User: What is the target, and where does the binder sit on it?

Target sequence: MGKLGELSEEELRQYDGSDRTKPLLMAIKGQIYDITRSRTYYGPGGPYAIFAGKDASRALAKMSFEPQDLTSDVSGLGPFELDALIDWEYKFVSRYNMVGTVKEDDSDERRRHKHIPMRPPRAVEAGHLCRSR

Starting binder sequence: SEEKRRKRLIKKLEELIKILKELIKSGKASEEIEEALENSKIFLDEAKKGGVEFVSPFLKMVYKLIQ

Expert: The target is membrane steroid-binding protein 1 from Triticum urartu, or possibly one domain of it. The site is rich in aromatic residues, including Tyr41, Tyr48, Phe65 and Trp88, alongside Pro47, Met63 and the charged Glu66 and Arg95. The 67-residue minibinder meets it with helix 2, helix 3 and the loop between them. All structures and binding outcomes here are computed, and none is measured. Each step is compared with the baseline, the best design up to that point.

User: Is complex formation favoured or disfavoured by N39G with L65M?

Expert: Strongly favoured, in the prediction, and both replacements enter the baseline. On helix 2, Asn39 rests against the target's Pro47, which glycine only grazes. Position 65 has no lasting target contact before or after. Removing a side chain may ease crowding beside the proline, though the pair's effects cannot be separated.

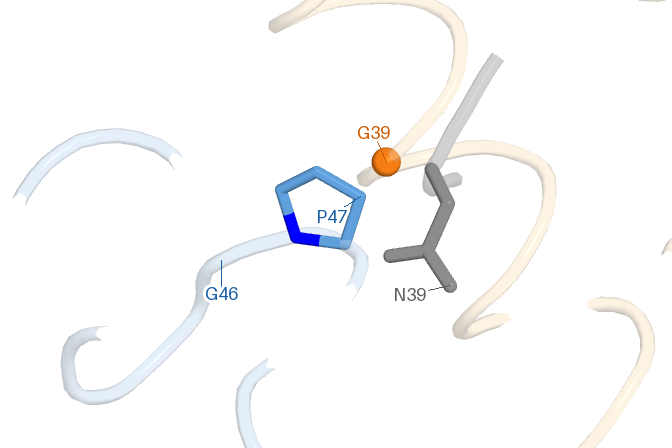
N39G beside target Gly46 and Pro47, with the old side chain gray, the new one orange and target residues blue. In every panel, a dashed line is a polar contact in that particular model; the description keeps to bonds found in a majority of the models.

User: Should the combination of I42Y, K60F and V62A be avoided?

Expert: Yes, predicted binding drops sharply, so the baseline stays. Ile42 lies against target Pro47, Lys60 leans on target Met63, and Val62 brushes target Phe65. The variant cannot be placed reliably, so its contacts offer no explanation.

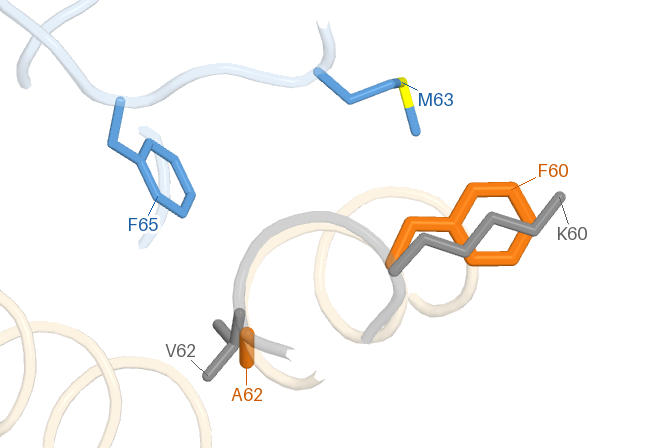
K60F and V62A near target Met63 and Phe65, with the variant laid onto the earlier pose.

User: What happens to binding when the binder carries F54M and F58L?

Expert: It is predicted to deteriorate severely, and both phenylalanines stay. Phe54, in the loop, nestles among the target's Tyr41, Tyr48, Trp88, Lys91 and Arg95. Phe58, on helix 3, meets target Pro47, Tyr48 and Phe65. No dependable pose emerges for the variant. Flat rings plausibly fit this aromatic surface better than methionine and leucine do.

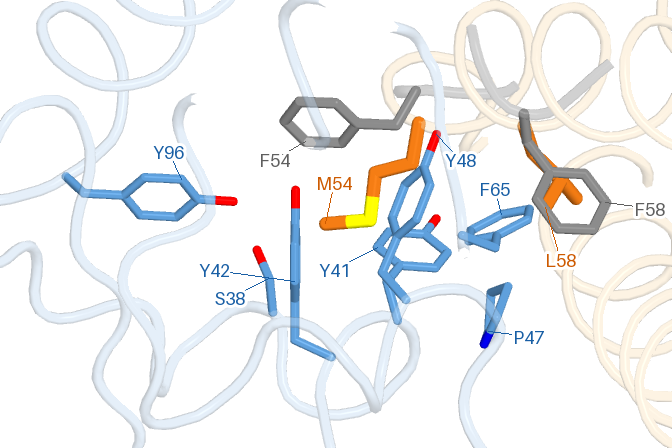
F54M and F58L overlaid on the earlier pose, near target Tyr41, Pro47, Tyr48 and Phe65.

User: In short, what is the expected effect of E53K, F58M and M61H?

Expert: They are expected to diminish binding greatly and are dropped. The binder adopts a different pose. Position 53 trades its salt bridge with target Arg95 for contact with Met63, and Met58 moves to target Tyr41. Met61 packs against target Phe51, Met63 and Phe65, whereas His61 hydrogen-bonds to Thr40. Charge reversal, a lost ring and added polarity could each contribute.

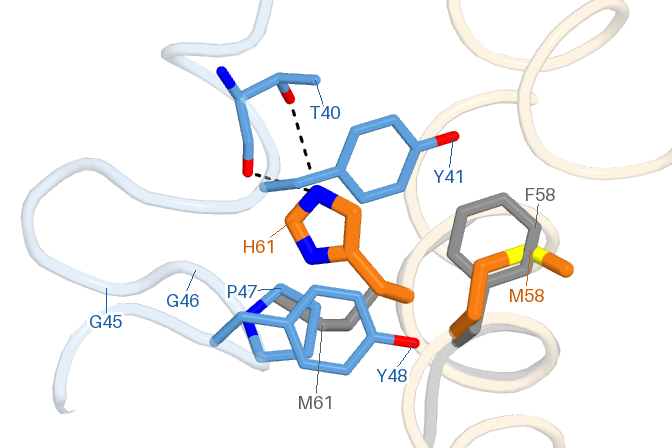
M61H and F58M near target Thr40, Tyr41 and Pro47, with the old binder laid onto the new pose.

User: Does G51D weaken the interaction?

Expert: No, the modelled interaction tightens, and Asp51 joins the baseline. The loop glycine hardly reaches the target's Tyr41, while aspartate packs against it and forms a hydrogen bond. A carboxylate is a good partner for a tyrosine hydroxyl, which probably explains the gain.

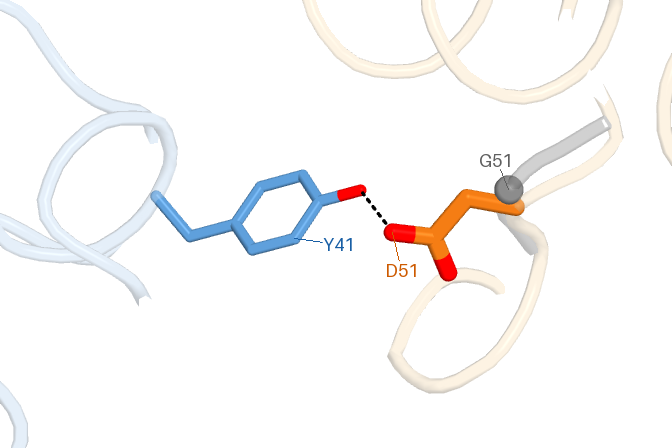
G51D beside the target's Tyr41.

User: Is complex formation favoured or disfavoured by F43L?

Expert: Neither; predicted formation is about the same, and Phe43 stays. Leucine keeps this helix 2 position's contacts with target Tyr41 and Pro47 but loses Tyr48. Elsewhere, the binder's Met61 picks up Tyr48, and its Asp51 stops packing against Tyr41. A somewhat smaller hydrophobic side chain seems adequate here.

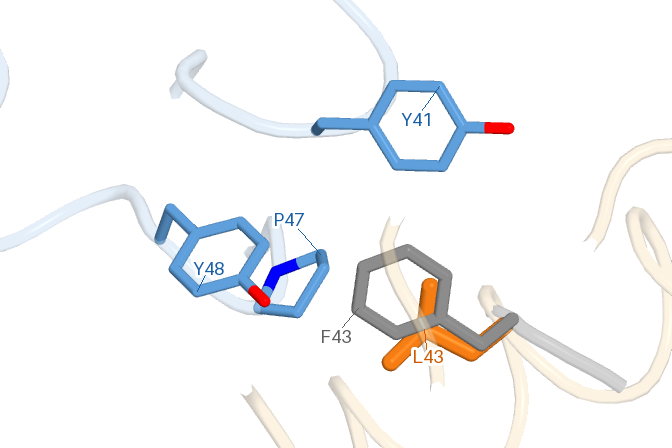
F43L with target Tyr41, Pro47 and Tyr48.

User: Should F43A together with M61F and K64V be avoided?

Expert: Yes, computed binding falls steeply, and none is kept. Ala43 loses target Tyr41 and Tyr48 and only skims Pro47. Val64 cannot make the hydrogen bond that Lys64 donates to the backbone of target Lys62. Phe61 stays in the same hydrophobic patch, gaining target Leu60 and Ser64 but losing Trp88. The losses may outweigh the new packing, but no single replacement can be blamed.

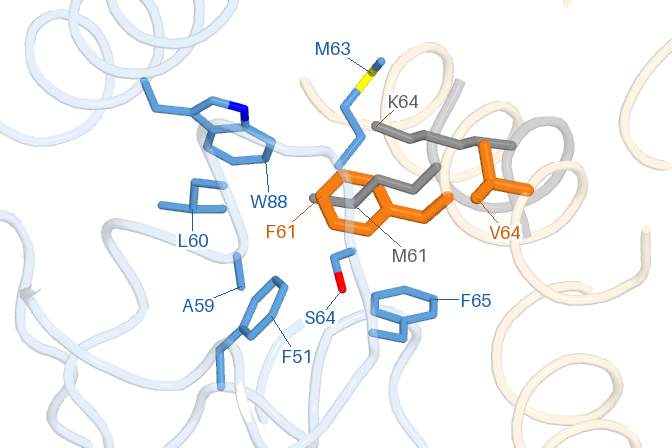
M61F and K64V among target Phe51, Leu60, Met63, Ser64, Phe65 and Trp88.

User: What happens to binding with F43R and K64I?

Expert: It is predicted to deteriorate badly, leaving the baseline unchanged. The variant has no trustworthy pose, so any reason is tentative. Arginine puts a charge where Phe43 covers target Tyr41, Pro47 and Tyr48, and isoleucine lacks the amino group that reaches the backbone of target Lys62.

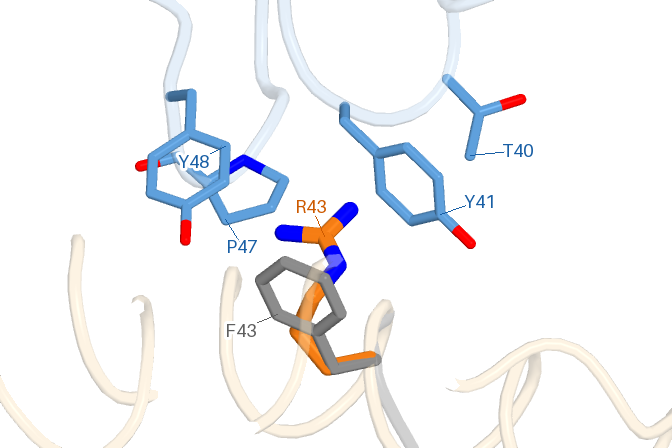
F43R superimposed on the earlier pose, beside target Thr40, Tyr41, Pro47 and Tyr48.

User: Briefly, what effect is expected from E53D and M61R?

Expert: They are expected to diminish binding greatly, so neither is carried forward. The binder sits differently, with Asp53 against target Met63 and the salt bridge to Arg95 gone. Arg61 merely brushes target Ile50 and Phe65, whereas methionine fits among Phe51, Met63, Phe65 and Trp88. The cost of burying a charge in that patch may drive the rearrangement.

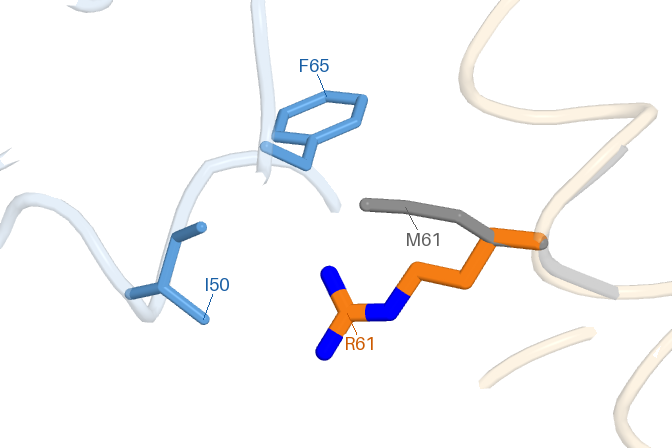
M61R near target Ile50 and Phe65, with the old binder laid onto the new pose.

User: Does E53D with M61V weaken the interaction?

Expert: Yes, the predicted interaction is far weaker, and the baseline stands. Asp53 preserves the salt bridge to target Arg95. Val61 holds target Met63 and Phe65 but loses Phe51 and Trp88. Along helix 3, Phe58, Lys60 and Lys64 also let go of the target's Phe65, Met63 and Lys62, respectively. Short, branched valine may seat this helix poorly, although the shorter acid at 53 could contribute.

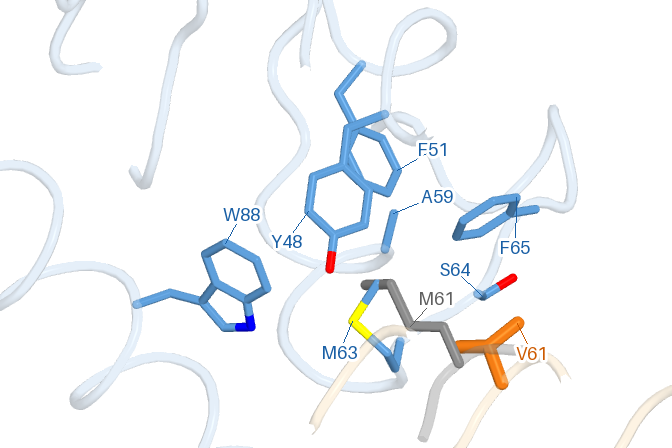
M61V among target Phe51, Met63, Phe65 and Trp88.

User: Do E53L and M61F favour or disfavour complex formation?

Expert: They strongly disfavour it in the model and are discarded. The pose changes: Leu53 lies against target Met63 and Ser64, away from Arg95, and Phe61 leaves methionine's patch for target Thr40, Tyr41 and Pro47. Leucine cannot form a salt bridge, and a rigid ring may fit less well than flexible methionine, but their shares are unknown.

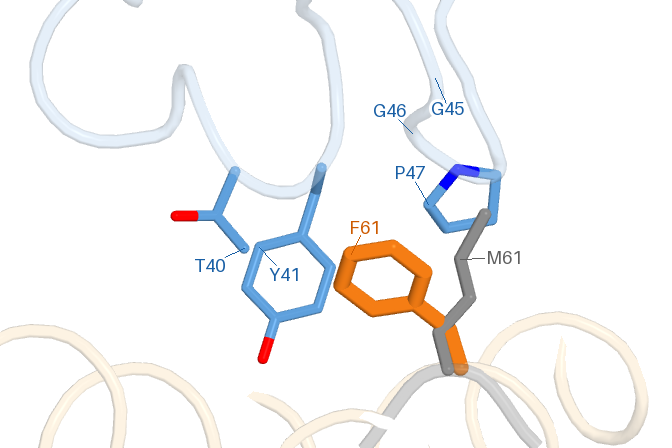
M61F near target Thr40, Tyr41 and Pro47, with the old binder overlaid on the new pose.

User: Should the set E32K, E38S and L59I be avoided?

Expert: No, it boosts predicted binding, and all three enter the baseline. Glu32, on helix 2, has no stable contact and in the starting design lies near the like-charged target Glu66. Lys32 forms a salt bridge with that residue. Positions 38 and 59 begin without lasting contacts, and only Ser38 gains one, a light touch on target Gly45. The binder's Met61 also adds target Ser64. The new charge pair is the likeliest cause, though it is not tested alone.

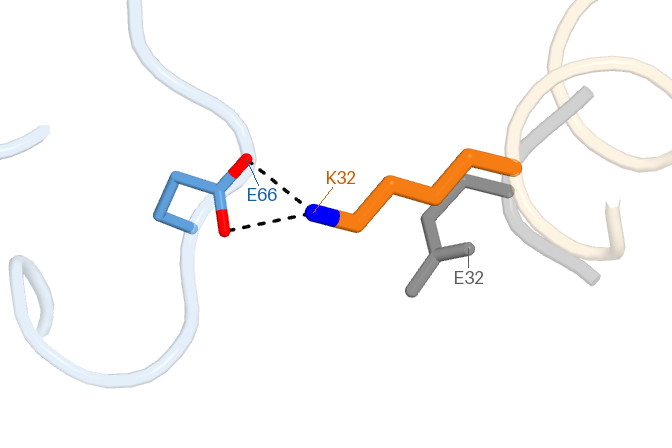
E32K beside the target's Glu66.

User: What happens to binding when the binder carries E46G?

Expert: Predicted binding stays about level, and Glu46 remains. The glutamate, on helix 2, rests on target Thr40 and Tyr41, while glycine scarcely reaches Tyr41. The binder's Ile42 gains contact with that tyrosine, which may compensate.

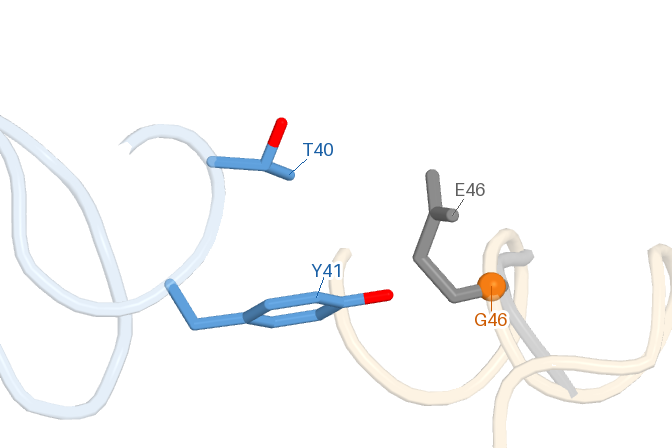
E46G beside target Thr40 and Tyr41.

User: What is the expected effect of E53Y?

Expert: It is expected to have essentially no effect, so Glu53 stays. Tyrosine gives up the salt bridge with target Arg95 but still lies against it, and adds packing with Lys91 and hydrogen bonds to Lys91 and Ser94. The binder's Asp51 takes over the bridge, so gains and losses appear to cancel.

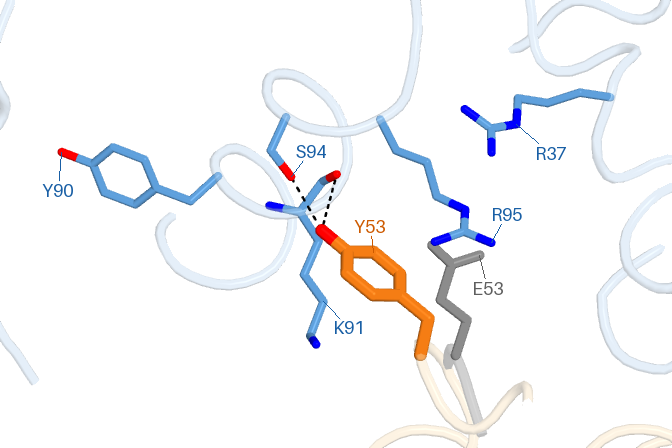
E53Y with target Lys91, Ser94 and Arg95.

User: Does G39R weaken the interaction?

Expert: Yes, it greatly weakens the computed interaction, and Gly39 is retained. Arginine presses against the target's Pro47, which glycine only skims. The starting asparagine also contacts Pro47 in a poorer design, suggesting that bulk here hinders the approach of helix 2.

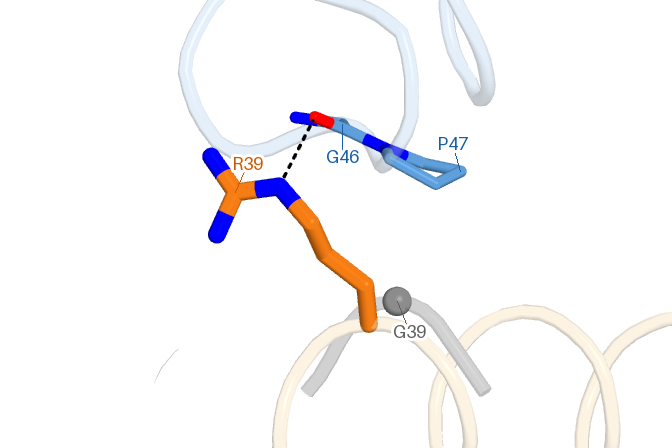
G39R beside target Gly46 and Pro47.

User: Is complex formation favoured or disfavoured by S38V with P57Q?

Expert: Disfavoured, according to the prediction, and neither is adopted. Serine and valine at 38 both just graze target Gly45. On helix 3, Pro57 sits against target Trp88, and glutamine keeps that contact while adding Met63 and Lys91. The contacts do not explain the decline.

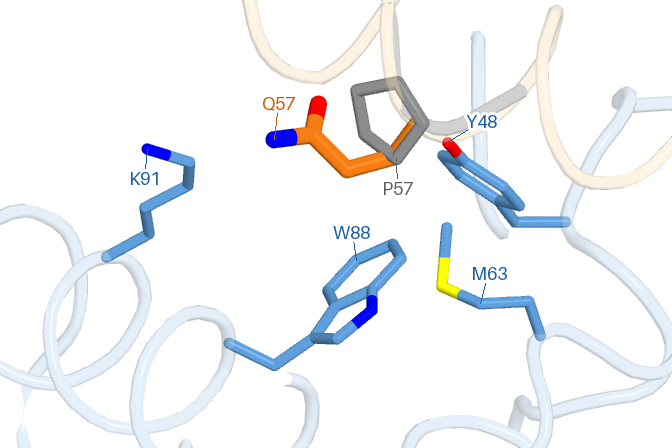
P57Q among target Tyr48, Met63, Trp88 and Lys91.

User: Should F54Y be avoided?

Expert: Yes, modelled binding drops, so Phe54 stays. Tyrosine keeps the backbone hydrogen bond to target Tyr48, gains a hydrogen bond to Tyr96 and meets Tyr41, but no longer packs against Tyr42, Trp88, Lys91 or Tyr96. The binder's Asp51 also loses its packing with Tyr41. The added hydroxyl seems to shift the ring out of a snug fit.

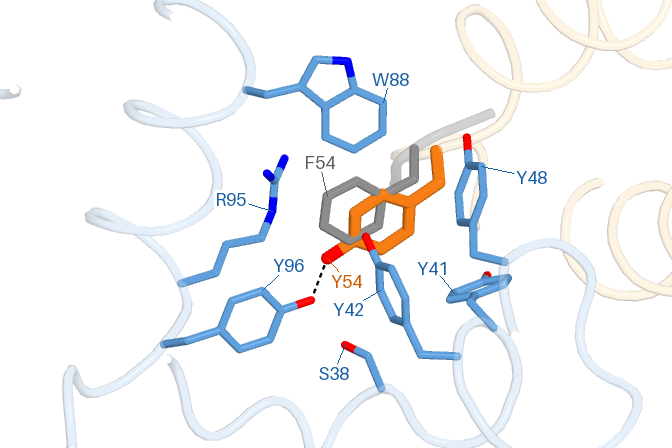
F54Y among target Tyr41, Tyr42, Tyr48, Trp88, Arg95 and Tyr96.

User: What happens to binding with P57Y?

Expert: It is predicted to deteriorate, and Pro57 is kept. Tyrosine retains target Trp88, adds Met63 and Lys91, and hydrogen-bonds to Asp87. The binder's Ile42 also reaches target Tyr41, and its Asp51 pairs with target Arg95. As with glutamine, extra contacts accompany a poorer result, so proline's compact, rigid shape may be what matters.

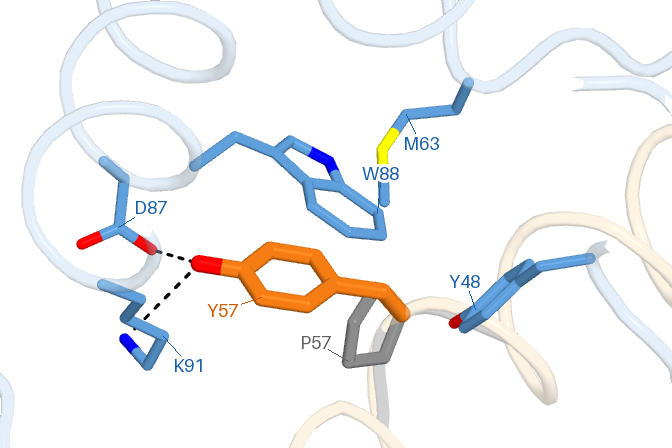
P57Y near target Met63, Asp87, Trp88 and Lys91, with the old binder laid onto the new pose.

User: Which design is best overall?

Expert: The baseline carrying E32K, E38S, N39G, G51D, L59I and L65M. It is predicted to bind far better than the starting design, and its interface is modelled with confidence.

Final binder sequence: SEEKRRKRLIKKLEELIKILKELIKSGKASEKIEEALSGSKIFLDEAKKGDVEFVSPFIKMVYKMIQ

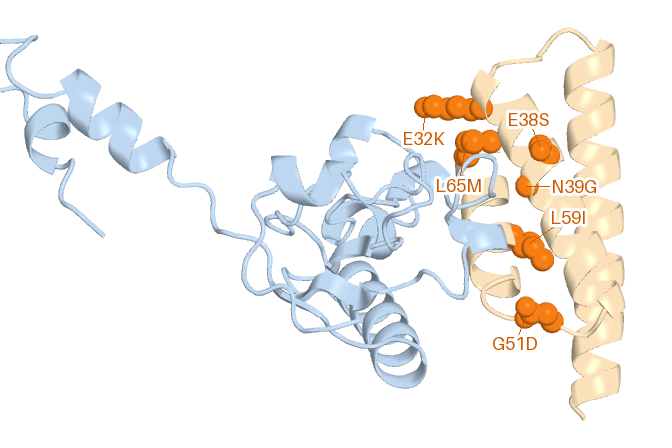
The whole final complex, with the target pale blue, the binder pale orange and side chains that differ from the start as orange spheres.

User: What does this target want from a binder?

Expert: The predictions favour a hydrophobic core on the binder: Phe54 among the target's Tyr42, Tyr48, Trp88 and Tyr96, Phe58 against its Pro47, Tyr48 and Phe65, and Met61 against its Phe51, Met63 and Phe65. They also favour proline at 57, phenylalanine or leucine at 43, and glycine at 39, facing target Pro47.

Around that core, they favour polar partners: Asp51 for target Tyr41, and probably Lys32 for target Glu66 and Lys64 for the backbone of target Lys62. Binder position 53 accepts glutamate or tyrosine, with an acid pairing with target Arg95 in both cases, and position 46 can spare its side chain. The evidence for positions 32, 58, 61 and 64 comes only from combined replacements.

The predictions argue against bulk at 39, a hydroxyl on the ring at 54, and larger residues at 57, and every variant replacing Phe58 or Met61 fares far worse. On this surface, they appear to reward close fit more than added contacts.